The target is a HEPN domain-containing protein from Cyanophyceae: MDTYHRQCQLGASRRRLEDALKLHEQKRWTGAIYLGGYAVECALKSLICYEQGKNHFKETTVFQKIQGARLHNLTNLLNELKYIEKSIQLDRSGIYKAAWKLVSSMWDNDELRYSDKLGDEEDSEKFIAAVKILHTFFLARQNEAS

The starting binder is an antibody Fv: VH: QVQLLESGAELARPGASVKLSCKASGYDLADHEMQWVRQRPGQGLEWIGAIYAKKGDIRYSQKFKGKATLTADTSSSTASMQLSSLASEDSAVYYCARLPSLKNYWGQGTSVTVSS VL: DIQMTQSPSSLSASLGGKVTITCKANQDIGFLLAWYQHKPGKGPRLLIYYSPNLKSGISSRFSGSGSGRDYSFSISNLEPEDAATYYCLQDERKIKTFGGGTKLEIK

Predicted structure:
Amino acid sequence: MDTYHRQCQLGASRRRLEDALKLHEQKRWTGAIYLGGYAVECALKSLICYEQGKNHFKETTVFQKIQGARLHNLTNLLNELKYIEKSIQLDRSGIYKAAWKLVSSMWDNDELRYSDKLGDEEDSEKFIAAVKILHTFFLARQNEAS
Amino acid sequence: QVQLLESGAELARPGASVKLSCKASGYDLADHEMQWVRQRPGQGLEWIGAIYAKKGDIRYSQKFKGKATLTADTSSSTASMQLSSLASEDSAVYYCARLPSLKNYWGQGTSVTVSS
Amino acid sequence: DIQMTQSPSSLSASLGGKVTITCKANQDIGFLLAWYQHKPGKGPRLLIYYSPNLKSGISSRFSGSGSGRDYSFSISNLEPEDAATYYCLQDERKIKTFGGGTKLEIK
């Protein structure tokens, strides 16, 4: 199955969340944050496919518009989901807005990839909690369970 | 198995100091914060402070600044709390704990009784 | 330090019933609020590690909700083992604060 297929992105999202939890159990705090962010990224890419009615991320207008390293910027991906982004900002509970703020501010792909010293246990626990909240939300918006 | 074993009961006079200890086993004390909590008779839980020995990070609730002093010795795997200028309201059970929520371990509690 | 107001301070409920406990922070703590169960002679037991995230192995009869300043915790289908004191704990910053506690009795 091609890695740009929506179902591949959806499956990767679930696997990266499982991986983040296992890394946290093994005291690999920075690694847990790193892989947890990819769970959100893959969920967003799958959701973009779903919203545009495409089976393949390469077929989306987002792929044509945003390329290379910018596809790892969570805010760039969310900006392409204007109704979802609006839903986060307008939700009366405020929980998705708070979770997004934590994830988007903490996840620095390049720094996390090459350094084991950026997070501690508390950072990892808070980050994973935020990822779970967002993962459930983004999957529900494409008729999927976490 | 992770265990947090606290020192024995303390009996003290007003104005004295006591030092409570918490020996961690089953994990490396350097890798995690140690938290301290008290419970006065008939009262709820109160957070005192935390120490992260590896980073030298020590934090106190405002109420316990000047009352509690936290230290840790990673070579003996022991965290300690000194309580100074004891008064009757400091009579309580004191716990050491690990409080990131997912790794929630507590010591058995140390009773401190302050009386004339 | 952030102040937490927990209510009620005590309550009684029947087996099979449902209870709801609230905590209110005096400032925005995002969603970083945990819920603990504390029984005499035992250490506190973590139920919900950050609202609404249930800790692995904890019964789905326990639930948490809320964000910002206002949080709720519920126990459904009450069992005798649920008799305990329950605490919220805010963890938004490295300085933590417990709520005052809620003593639950099962009739």

Binder residues are marked HC (heavy chain) or LC (light chain) and numbered sequentially along each chain; unmarked residues are the target's. The largely helical site includes an acidic stretch (D120, E121, E122, D123, E125), the neighbouring K126, and a hydrophobic patch (I95, A98, A99, L102, A129, A130, I133). Every structure and binding outcome here is computed, not measured.

Step 1. LC N53, in CDR-L2, rests against A129. Can I order LC N53->Y without worrying about losing binding?

Result: No, predicted binding drops sharply, and the starting design remains the current lead. The variant cannot be placed reliably on the target, so crowding by the larger ring is only a guess.

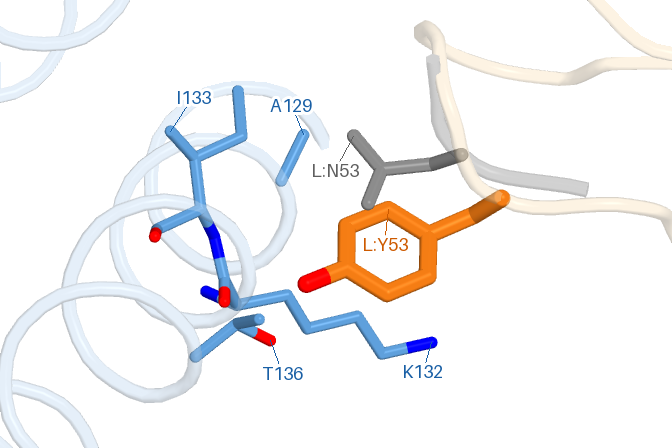
LC N53->Y is overlaid on the earlier pose near A129, K132, I133 and T136, with the old side chain gray, the new one orange and target residues blue. Only one of the repeated predictions is pictured each time, with dashes for its possible hydrogen bonds; some don't hold up in repeat predictions, and the text doesn't count them.

Step 2. HC R98, in CDR-H3, forms a salt bridge with E121. Would HC R98->L outcompete the current lead?

Result: Plausibly not; they are predicted to be evenly matched, so arginine stays. Leucine makes no lasting contact, suggesting that this bridge is dispensable.

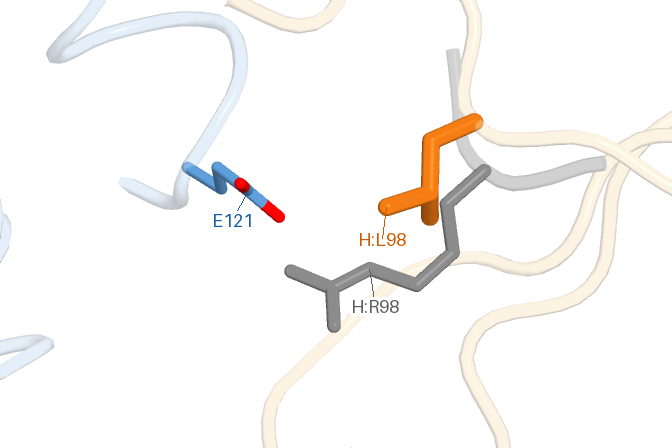
HC R98->L is shown beside E121.

Step 3. LC K94, in CDR-L3, pairs with the acidic D120. Is binding enhanced by LC K94->R?

Result: No, modelled binding is essentially unaltered, and lysine stays. Arginine keeps the positive charge but finds no stable partner, so the bridge itself may contribute little.

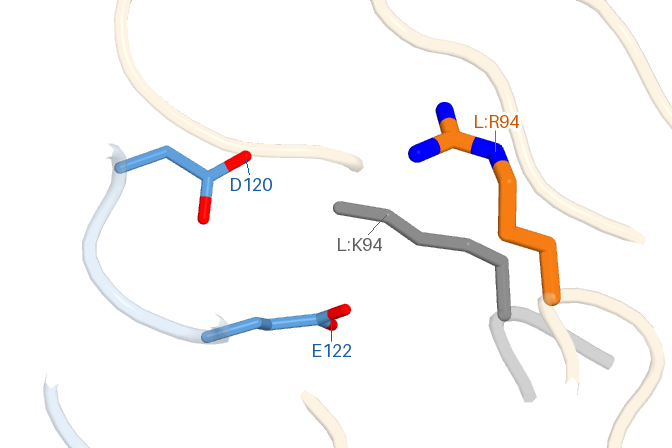
LC K94->R is shown with D120 and E122.

Step 4. LC K94 still bridges to D120. How does LC K94->Y rate: helps, hurts, or neutral?

Result: It hurts predicted binding badly and is dropped. No dependable bound structure emerges. Losing the bridge is harmless with arginine, so that alone seems insufficient, and the cause remains open.

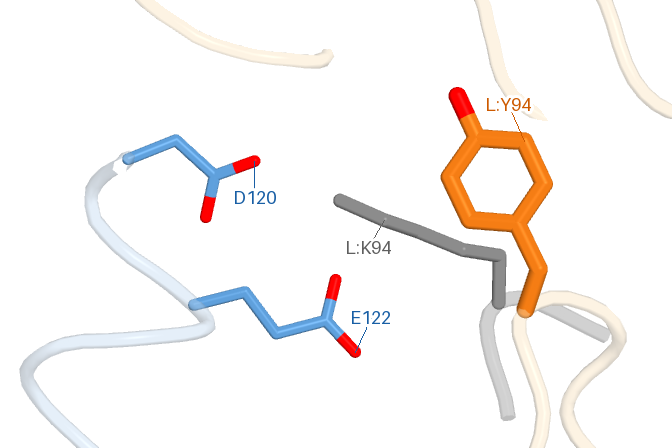
LC K94->Y is overlaid on the earlier pose near D120 and E122.

Step 5. HC E33, in CDR-H1, sits close to the similarly charged E122. Would HC E33->R make the binder better?

Result: Probably, yes; the predicted gain is large, and this becomes the current lead. Arginine forms salt bridges with D120 and E122. LC K94 gains a bridge to D123, while HC K55 loses its bridge to D120. Relief of repulsion from the acidic stretch is a likely reason for the gain.

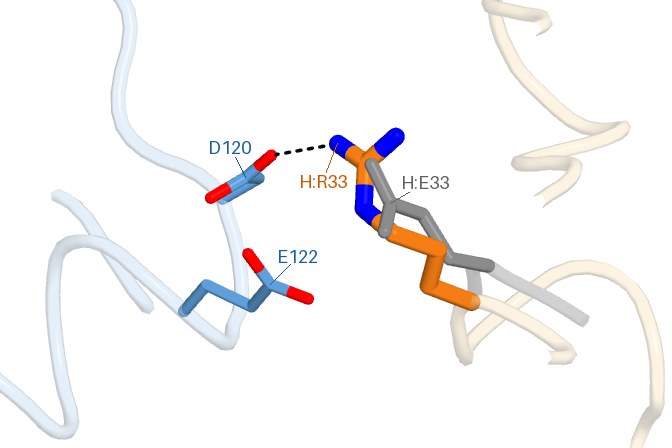
HC E33->R is shown with D120 and E122.

Step 6. LC E92, in CDR-L3, only grazes K126. What's the binding verdict on LC E92->Y?

Result: Favorable: stronger predicted binding, and the change is kept. Tyrosine also just brushes K126, but the backbone of LC R93 now hydrogen-bonds to that residue. The benefit may come from a subtle loop shift, or from less negative charge near an acidic surface.

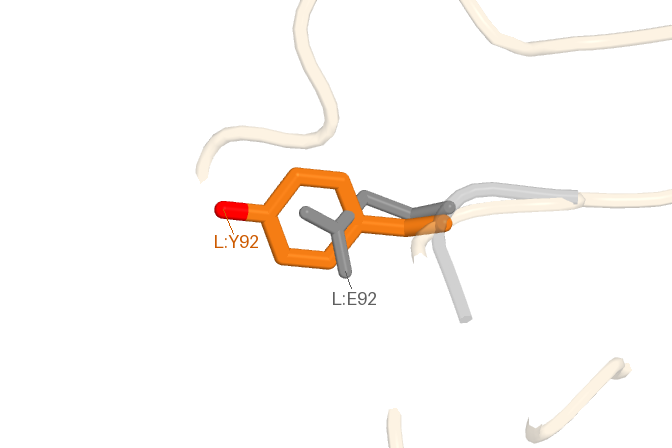
LC E92->Y is shown with no target residue close enough to draw.

Step 7. HC K55, in CDR-H2, now lightly touches K117 and G119. Can I order HC K55->S without worrying about losing binding?

Result: Yes, binding is expected to hold steady, though the change is not adopted. Serine has no persistent contact, so those light touches probably add little.

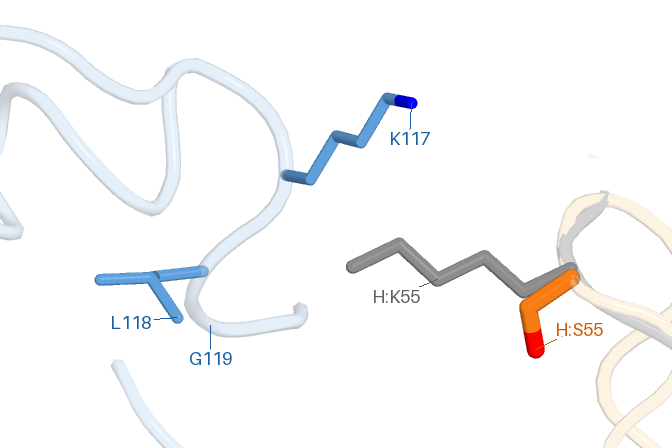
HC K55->S is shown near K117, L118 and G119.

Step 8. HC R33 bridges to D120 and E122. Would HC R33->F outcompete the current lead?

Result: Plausibly not; the prediction has them about level, and arginine stays. Phenylalanine lies against both acids, and its backbone hydrogen-bonds to E121. Among other shifts, HC Y52 leaves D120 and LC K94 loses D123. Since an uncharged ring does about as well, removing the original glutamate may matter more than adding a positive charge.

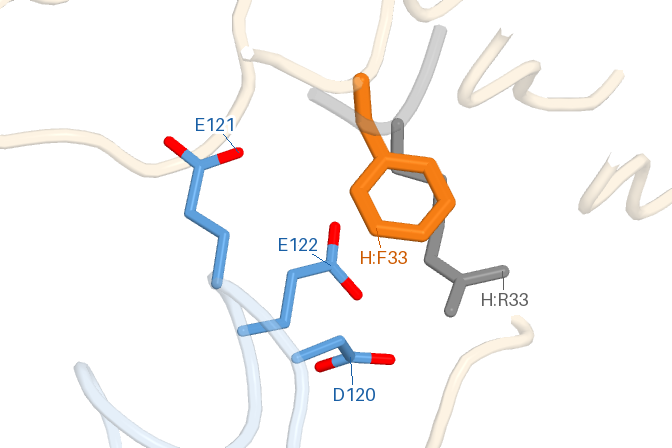
HC R33->F is shown with D120, E121 and E122.

Step 9. HC K55 still skims K117 and G119. Is binding enhanced by HC K55->G?

Result: No, computed binding is essentially unaltered, and lysine remains. Glycine holds no contact, again suggesting that this side chain is optional.

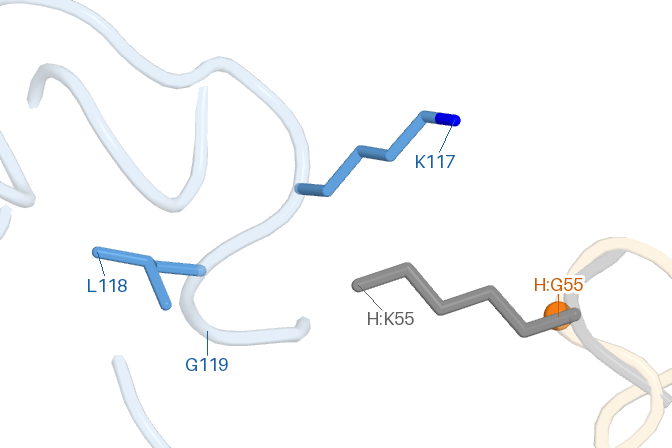
HC K55->G is shown near K117, L118 and G119.

Step 10. LC K96, in CDR-L3, bridges to E122 while lying near the positive K126. How does LC K96->R rate: helps, hurts, or neutral?

Result: It hurts predicted binding and is set aside. Arginine keeps both relationships, and CDR-L2 gains packing against E125 and I133. However, HC D31 loses its salt bridge to K27, and LC R93 its backbone bond to K126. The bulkier charged group may nudge the whole interface.

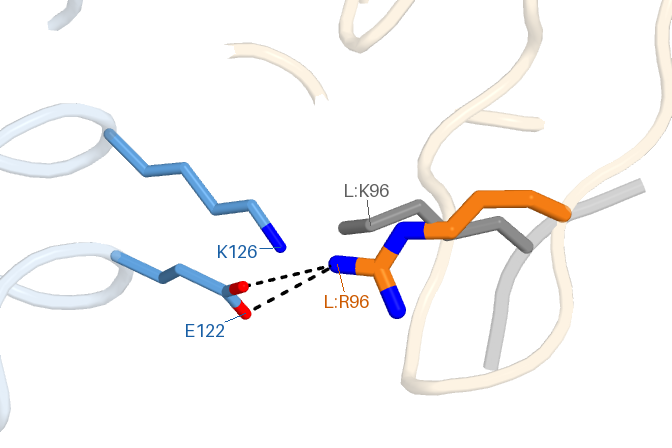
LC K96->R is shown with E122 and K126.

Step 11. LC D91, in CDR-L3, holds K126 through packing, a salt bridge and a backbone hydrogen bond, but sits near the negative E122. Would LC D91->L make the binder better?

Result: Probably not; predicted binding looks unchanged, and aspartate stays. Leucine scarcely reaches either residue. HC R33 and HC Q35 lose their bonds to E122, while new contacts include HC P100 against E122 and a hydrogen bond from LC Y50 to E125. These gains and the reduced repulsion may offset the losses.

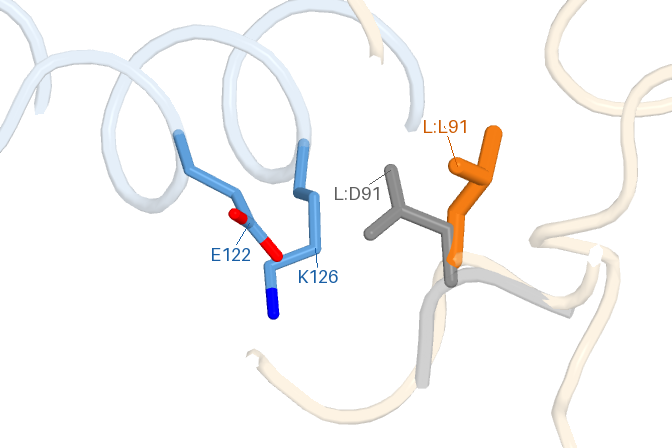
LC D91->L is shown with E122 and K126.

Step 12. LC F31, in CDR-L1, nestles into the hydrophobic patch. What's the binding verdict on LC F31->H?

Result: Indifferent: no real change in predicted binding, so phenylalanine stays. The more polar histidine keeps only I95 from the patch and hydrogen-bonds to the S93 backbone, which LC S67 releases. LC Y50 gains a bond to E125, and HC R33 loses E122. New polar contacts may compensate, but they do not fully explain why so much packing is expendable.

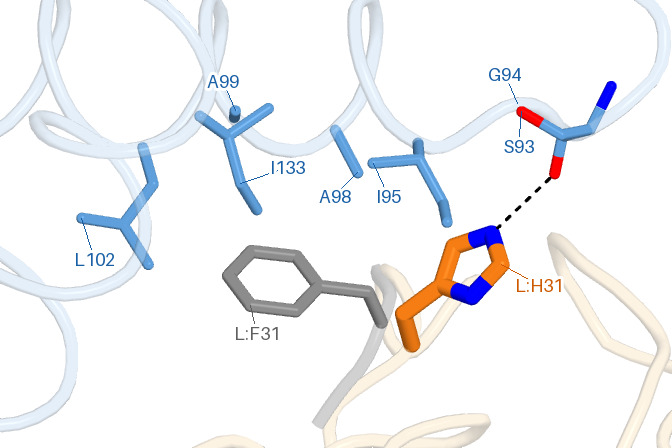
LC F31->H is shown near S93, I95, A98, A99, L102 and I133.

Step 13. LC P52, in CDR-L2, leans on I95. Can I order LC P52->F without worrying about losing binding?

Result: Yes, binding is expected to improve, and this becomes the current lead. Phenylalanine spans I95 and I133, plausibly covering these nonpolar side chains better than proline. HC P100 meets E121, and LC Y50 and the HC S101 backbone hydrogen-bond to E125. In exchange, LC F31 gives up I95 and A129, and HC R33 its bridge to E122.

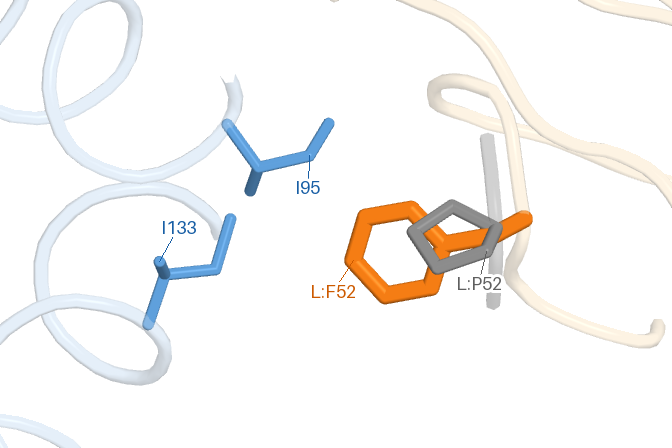
LC P52->F is shown with I95 and I133.

Step 14. LC R93, in CDR-L3, now makes only glancing contact with K126. Would LC R93->N outcompete the current lead?

Result: Plausibly not; their modelled binding is evenly matched, and arginine stays. Asparagine touches K126 just as faintly, suggesting a peripheral side chain.

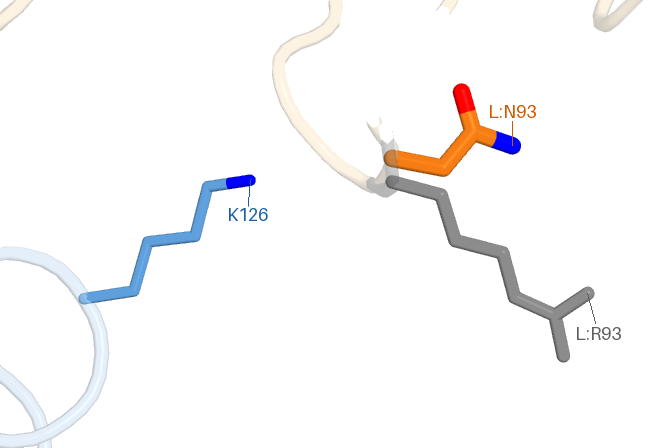
LC R93->N is shown beside K126.

Step 15. HC D28, in CDR-H1, has no consistent partner on the target. Is binding enhanced by HC D28->E?

Result: No, predicted binding is essentially unaltered, and aspartate remains. The longer acid just reaches K27, probably too loosely to matter.

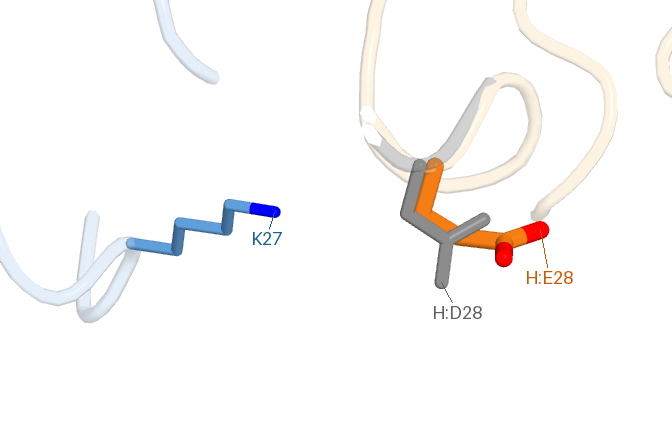
HC D28->E is shown beside K27.

Step 16. LC K94 now bridges to D120 and D123. How does LC K94->W rate: helps, hurts, or neutral?

Result: Neutral in the prediction, so lysine stays. Tryptophan merely grazes D120, but HC R33 picks up bridges to E122 and D123, which may compensate. That arginine is absent when tyrosine is tried in step 4, a possible reason the two rings fare so differently.

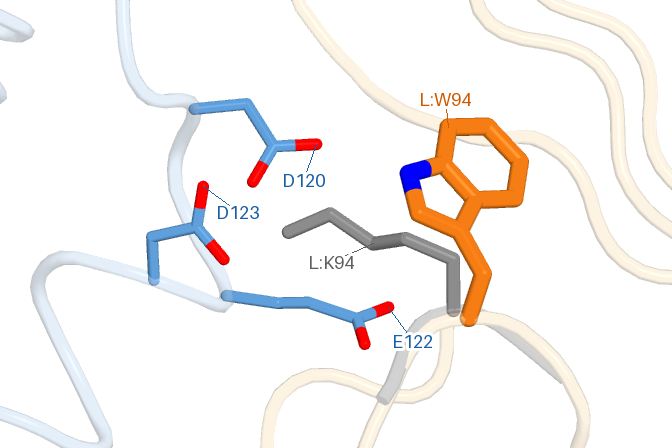
LC K94->W is shown with D120, E122 and D123.

The best design carries HC E33->R, LC E92->Y and LC P52->F. It has a confidently modelled interface and is predicted to bind far better than the start: VH: QVQLLESGAELARPGASVKLSCKASGYDLADHRMQWVRQRPGQGLEWIGAIYAKKGDIRYSQKFKGKATLTADTSSSTASMQLSSLASEDSAVYYCARLPSLKNYWGQGTSVTVSS VL: DIQMTQSPSSLSASLGGKVTITCKANQDIGFLLAWYQHKPGKGPRLLIYYSFNLKSGISSRFSGSGSGRDYSFSISNLEPEDAATYYCLQDYRKIKTFGGGTKLEIK

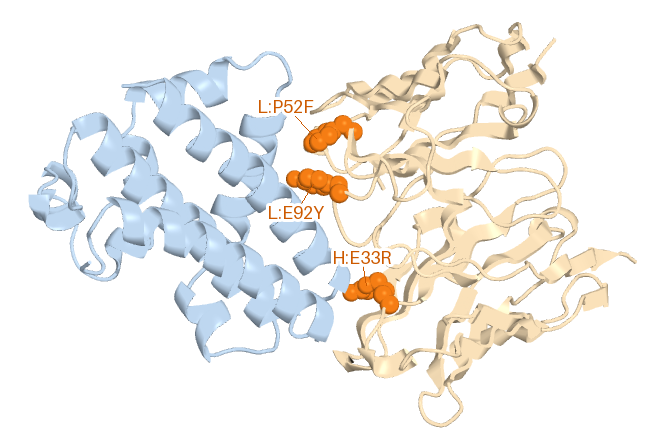
The whole final complex is shown with the target pale blue, the binder pale orange and the side chains that differ from the start as orange spheres.

Against the acidic stretch, the predictions most strongly favor replacing the glutamate at HC 33, with arginine and phenylalanine serving about equally. Positive and polar groups surround it: HC H32 bonds to E121, HC Q35 and LC K96 to E122, and HC S101 and LC Y50 to E125. On the hydrophobic patch, they favor a large nonpolar ring at LC 52, alongside phenylalanine or histidine at LC 31. Near K126, they prefer tyrosine to glutamate at LC 92.

Individual salt bridges from HC 98, LC 91 and LC 94 appear replaceable, and the changes tried at HC 28, HC 55 and LC 93 make little difference. The predictions advise against tyrosine at LC 53, arginine in place of lysine at LC 96, and tyrosine at LC 94, at least while HC 33 is still acidic.